How can a small protein grip a surface where charged and polar side chains crowd around a few nonpolar ones? Every polar group it covers gives up water and needs something in return. That was the problem posed by this site on a bacterial transcriptional regulator.

The target had this sequence: MLGRTYDAQNCSIARALEVVGERWSLLIMRDAIFMGVTRFSDFQRRLGLAANILATRLDGFVAAGLMERRKYSEHPDHYEYLLTEKGRAIQPVLVALTMWGDRWAAPDGPPVVYEHAGCGGEIEQAITCSACAESLHPDHVVSRGEPQILPRPTASRRERPSARR

The starting design, a 90-residue minibinder, had this one: SPRPYTPAEQEFADLFTDVVMNSAFNRGVNVDNEEIAAAAEALIRRLADALRDGDLDEAGRALREMIRLGFVSEEFARYLYERVREFVEQ

In silico complex, binder last:
Amino acid sequence: MLGRTYDAQNCSIARALEVVGERWSLLIMRDAIFMGVTRFSDFQRRLGLAANILATRLDGFVAAGLMERRKYSEHPDHYEYLLTEKGRAIQPVLVALTMWGDRWAAPDGPPVVYEHAGCGGEIEQAITCSACAESLHPDHVVSRGEPQILPRPTASRRERPSARR
Amino acid sequence: SPRPYTPAEQEFADLFTDVVMNSAFNRGVNVDNEEIAAAAEALIRRLADALRDGDLDEAGRALREMIRLGFVSEEFARYLYERVREFVEQ
């Protein structure tokens, strides 16, 4: 089941997962965003990835516009993988993910602390309403519309036959 | 077991990883393939180990194999050999 596309799922979460949902993908983005890692060897050493896996992930990020491959030196050519604006926009997702992980998957407490670069303060996230500016409890966020799923077969795998037939 | 790399040797191991993987990619080698990527990793490690050990003959052998497998050009292999030689001879 891992590695299948979500072609039958018409929702933004499914589309995001096709870009960042592979094993290691969000940890590579974490190191790019928070540790400023840009070089293949640095990603590989920090994460312990096989070269083919890392190459596949970085190529995917470039193809999806999350990173750009930039030559920063010649003789020999040295390349960096630099975050785009689109790539940097994943940062709040990583913060939300680590907050969930700290509460529910860190029995010995938070292993890494994320802080405001200016004052060292703790990071919080809130969902706010664009109309009333209220900070919302998650239970008060509702969806309108439904994610599309694979077209359901009719009872006979096609449009219902006419009763006169 | 072999000693760990010094910081300077690690900088070269990182350099070799970055430039050989880039070269292989730019030359159209399918580095997403597990066996091909493993061969590249093994040769990069052979080159870094040769630099650590001061073994210019082994460095040459690793680079010739990189040429044979299409990971680097002969000109680029010569460049890498000179980097190893300069480090070993300093």

All structures and outcomes here were computed rather than measured, with each substitution judged by how a structure prediction model rated the interface. Each variant was made from the best design so far, which we'll call the baseline, and compared with it.

## Variant 1: L15Q

We begin in the binder's first helix, where Leu15 rested against target His78. Replacing it with glutamine was predicted to diminish binding sharply. The model could no longer place the binder reliably, so we can only suspect that a polar amide was a poor stand-in for leucine's hydrocarbon.

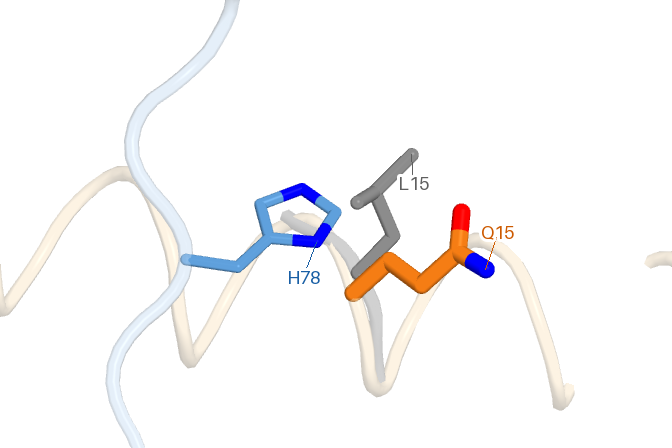
L15Q is overlaid on the baseline pose near target His78, with the old side chain gray, the new one orange and the target blue. Only one of the repeated predictions is pictured each time, with dashes for its possible hydrogen bonds; some don't hold up in repeat predictions, and the text doesn't count them.

## Variant 2: Q10Y

In the same helix, Gln10, which only grazed target Arg45, became tyrosine. The modelled interface deteriorated badly, leaving the binder's position uncertain. The ring may have been hard to accommodate, but so faint an original contact explains little.

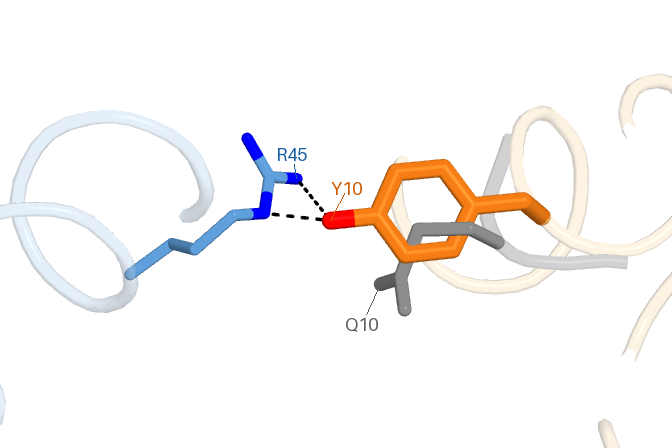
Q10Y is shown with target Arg45.

## Variant 3: D14F

Binder Asp14 lay against target Ser41 and formed a salt bridge with Arg45, though it also sat near the like charge of Asp42. With phenylalanine there, the design was far less likely to bind, by the model. No dependable complex emerged. Losing the salt bridge probably cost more than easing the repulsion gained.

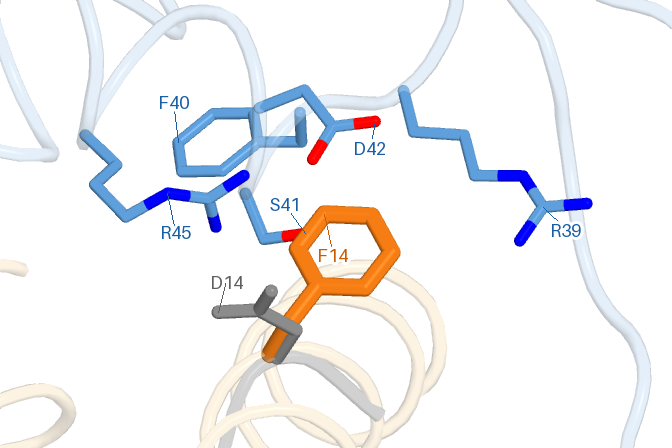
D14F is overlaid on the baseline pose by target Ser41, Asp42 and Arg45.

## Variant 4: E41F

In the binder's second helix, Glu41 hydrogen-bonded to target Gln44 and to the backbone of Ala51, against which it also nestled. Phenylalanine here was expected to make a much weaker binder. The docking became uncertain, plausibly because a bulky ring could supply neither hydrogen bond.

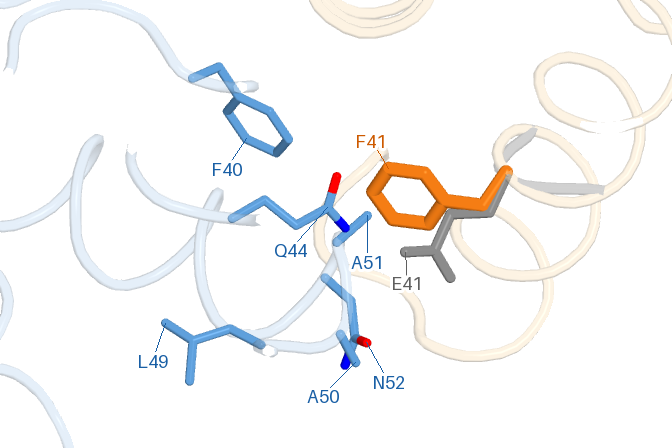
E41F is overlaid on the baseline pose near target Gln44 and Ala51.

## Variant 5: M21R

Met21, in the binder's first helix, covered target Phe40 and Ala51. Substituting arginine was predicted to diminish binding greatly, and the model found no convincing arrangement. A charge would likely be costly to bury against this nonpolar patch.

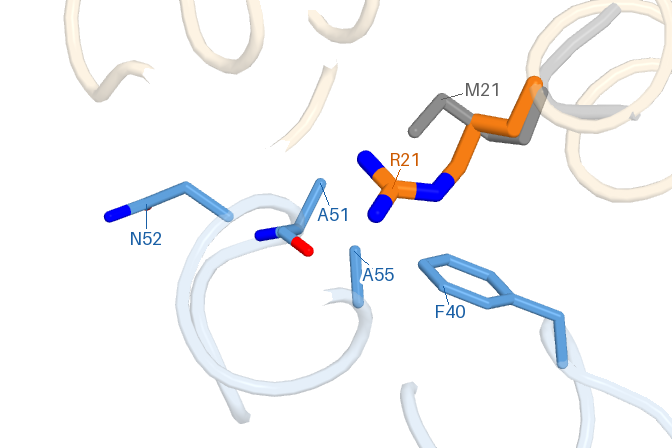
M21R is overlaid on the baseline pose beside target Phe40 and Ala51.

## Variant 6: D14L

Binder Asp14, the salt-bridge partner of target Arg45, was next changed to leucine. The modelled interface deteriorated severely, with no trustworthy geometry to inspect. Aromatic and aliphatic replacements had now fared alike, suggesting that the missing carboxylate was the issue.

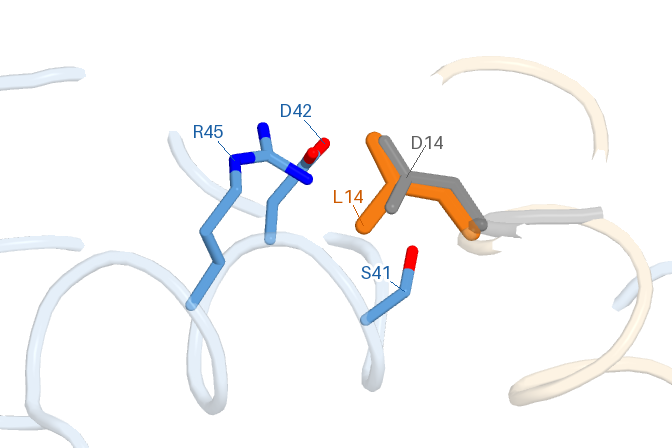
D14L is overlaid on the baseline pose with target Ser41, Asp42 and Arg45.

## Variant 7: Y79F

Both chains had a Tyr79. The binder's, in its fourth helix, leaned on target His75 and Pro76 and hydrogen-bonded to the His75 backbone. Changing it to phenylalanine made binding less likely, by the model. The placement was unsure, but the substitution removed only the hydroxyl, which apparently helped in this baseline.

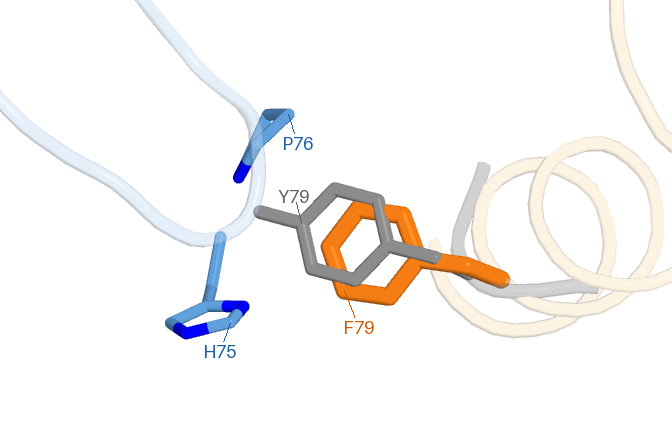
Y79F is shown with target His75 and Pro76.

## Variant 8: Y79W

The same binder tyrosine, beside target His75 and Pro76, then became tryptophan. This variant was also expected to be a weaker binder, and its orientation was unresolved. An aromatic ring alone seemed insufficient to reproduce tyrosine's fit.

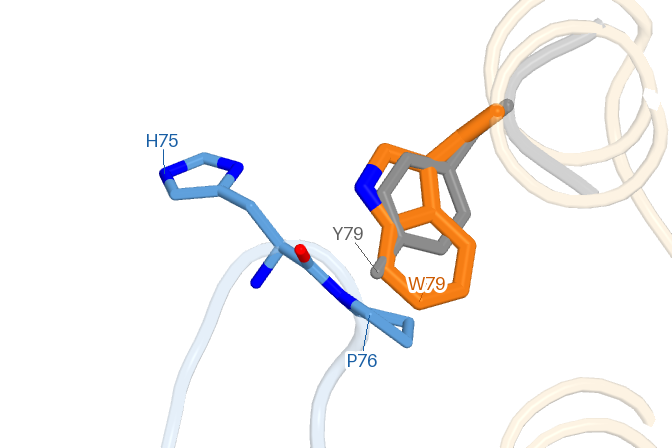
Y79W appears beside target His75 and Pro76.

## Variant 9: E41S

Serine took the place of binder Glu41, the hydrogen-bonding partner of target Gln44 and Ala51. The substitution was predicted to diminish binding, so the starting design remained the baseline. New contacts could not be trusted, but serine was presumably too short. Together with E41F, this suggested a need for both polarity and reach.

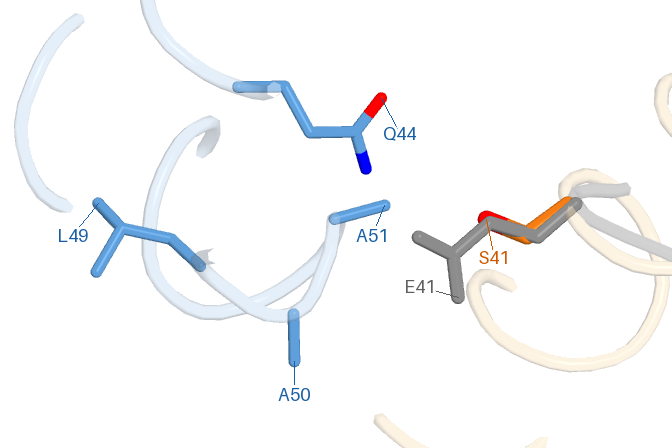
E41S is shown near target Gln44 and Ala51.

## Variant 10: F76T

In the binder's fourth helix, Phe76 pressed against target Pro76. When it became threonine, the modelled interface improved greatly, and this variant became the baseline.

Thr76 only brushed the proline, but contacts shifted elsewhere. Binder Gln10 settled against target Arg45, and binder Asn22 gained a hydrogen bond to the backbone of target Asp77. Binder Tyr79 lost its bond to target His75, so that bond was evidently dispensable here. Perhaps the large ring had kept the rest of the binder from seating well.

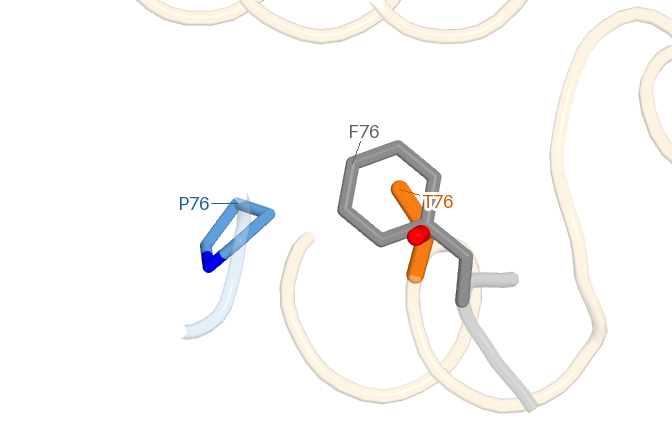
F76T is shown with target Pro76.

## Variant 11: N26D

Asn26, in the binder's first helix, hydrogen-bonded to target Arg69. Aspartate in its place was predicted to boost binding, and it joined F76T in the baseline.

Asp26 formed a salt bridge with Arg69, and it both touched and hydrogen-bonded to the target's Tyr79. These gains apparently outweighed the nearby negative charge of target Asp77 and the loss of binder Asn22's hydrogen bonds to Arg69 and Asp77.

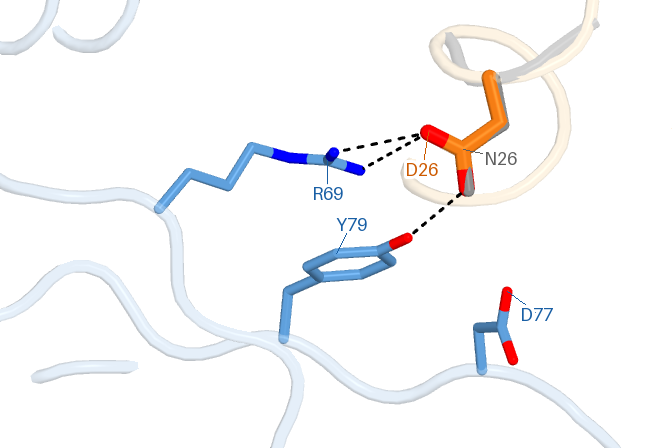
N26D appears among target Arg69, Asp77 and Tyr79.

## Variant 12: E34A

Glu34, in the binder's second helix, lay against target Asn52. Trimming it to alanine left predicted binding essentially unchanged, and the baseline kept its glutamate. Ala34 scarcely reached Asn52, which suggested that this contact contributed little.

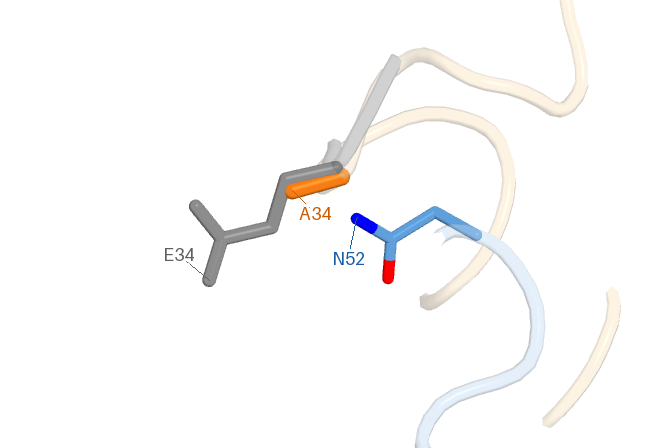
E34A is shown with target Asn52.

## Variant 13: D26V

Valine then replaced binder Asp26, which engaged target Arg69 and Tyr79. By the model, this variant was less likely to bind, and aspartate stayed. Val26 merely skimmed the target tyrosine, with no salt bridge or hydrogen bond. A new bond from binder Asp18 to the backbone of target Phe40 apparently could not compensate. Aspartate's advantage over both asparagine and valine pointed to its charge.

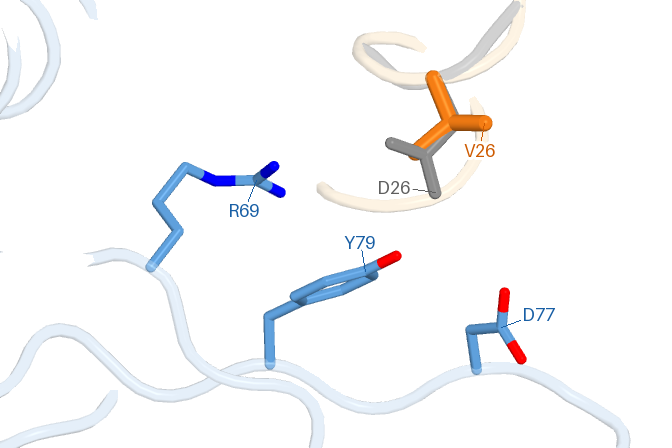
D26V appears with target Arg69, Asp77 and Tyr79.

## Variant 14: D32F

In the loop after the binder's first helix, Asp32 touched and hydrogen-bonded to target Thr56, close to the like charge of Asp59. With phenylalanine instead, the design was expected to be a stronger binder, and the substitution was carried forward.

Phe32 spread across Ala55, Thr56 and Asp59 on a target helix. Broader packing and relief from repulsion probably repaid the lost hydrogen bond. Unlike binder Asp14, this aspartate had no salt bridge to lose.

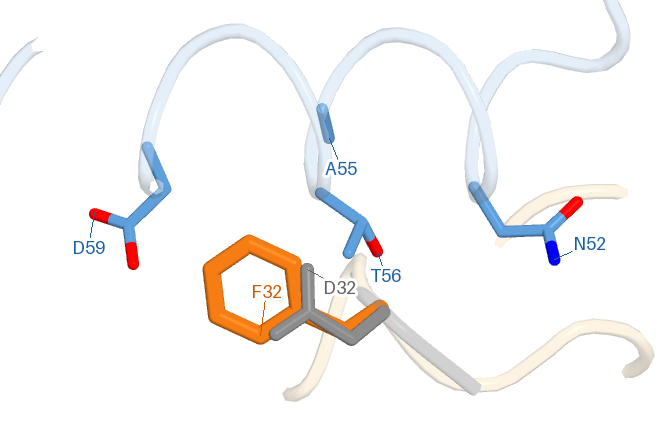
D32F is shown with target Asn52, Ala55, Thr56 and Asp59.

## Variant 15: V31S

Next door, binder Val31 made only glancing contact with target Ala51, Asn52 and Ala55. With serine there, the modelled interface deteriorated sharply, and the baseline stood.

Ser31 had no consistent contact with the target. Binder Phe25 shifted from target Arg69 to Ala55, while binder Gln10 and Asp26 lost their packing against target Arg45 and Tyr79, respectively. Binder Phe32 and Thr76 gained some packing, evidently to little benefit. Valine may have braced the loop and thereby helped position the wider interface.

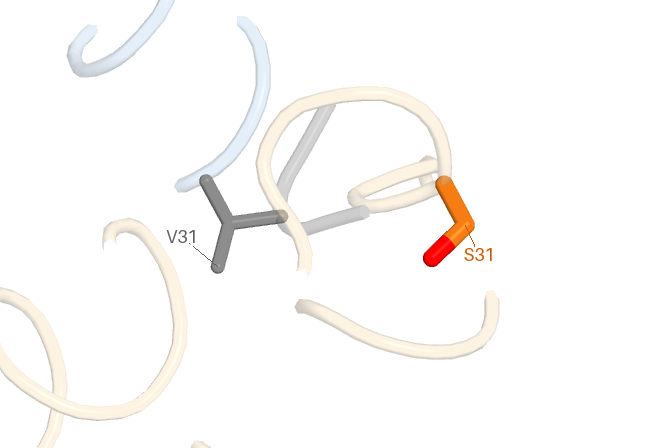
V31S is shown with the old binder overlaid on the new pose and no target residue close enough to draw.

## What the predictions favored

The best design combined F76T, N26D and D32F, and it was predicted to be a far stronger binder than the start.

Its sequence was: SPRPYTPAEQEFADLFTDVVMNSAFDRGVNVFNEEIAAAAEALIRRLADALRDGDLDEAGRALREMIRLGFVSEETARYLYERVREFVEQ

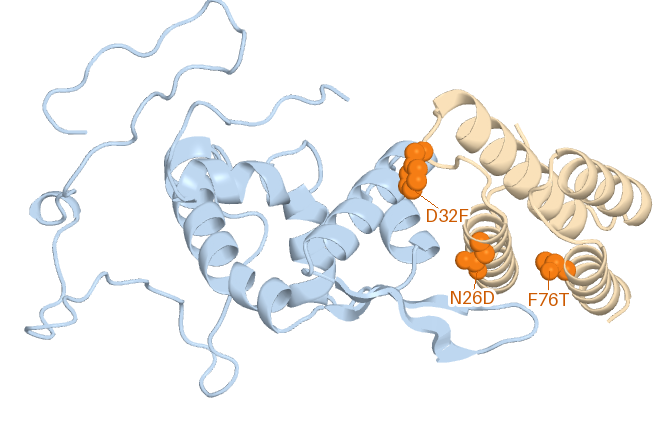
The final complex is shown with the target pale blue, the binder pale orange and the side chains from F76T, N26D and D32F as orange spheres.

So what did this target want? The binder's first helix carried much of the modelled interface. There the predictions favored carboxylates at Asp14 and Asp26, facing target Arg45 and Arg69, and nonpolar Met21 over target Phe40 and Ala51. Binder Thr17 and Asp18 also engaged target Ser41, though neither was varied. Elsewhere on the binder, the model preferred the long, polar Glu41 for hydrogen bonding, an aromatic ring at position 32, and small Thr76 beside target Pro76. Binder Glu34 tolerated alanine.

The predictions argued against replacing the paired carboxylates with hydrophobic groups, shortening binder Glu41, or putting arginine at position 21. They also favored keeping the binder's Gln10, Leu15, Val31 and Tyr79 over the alternatives tried. As Val31 suggested, a residue that hardly meets the target may still matter to the whole interface.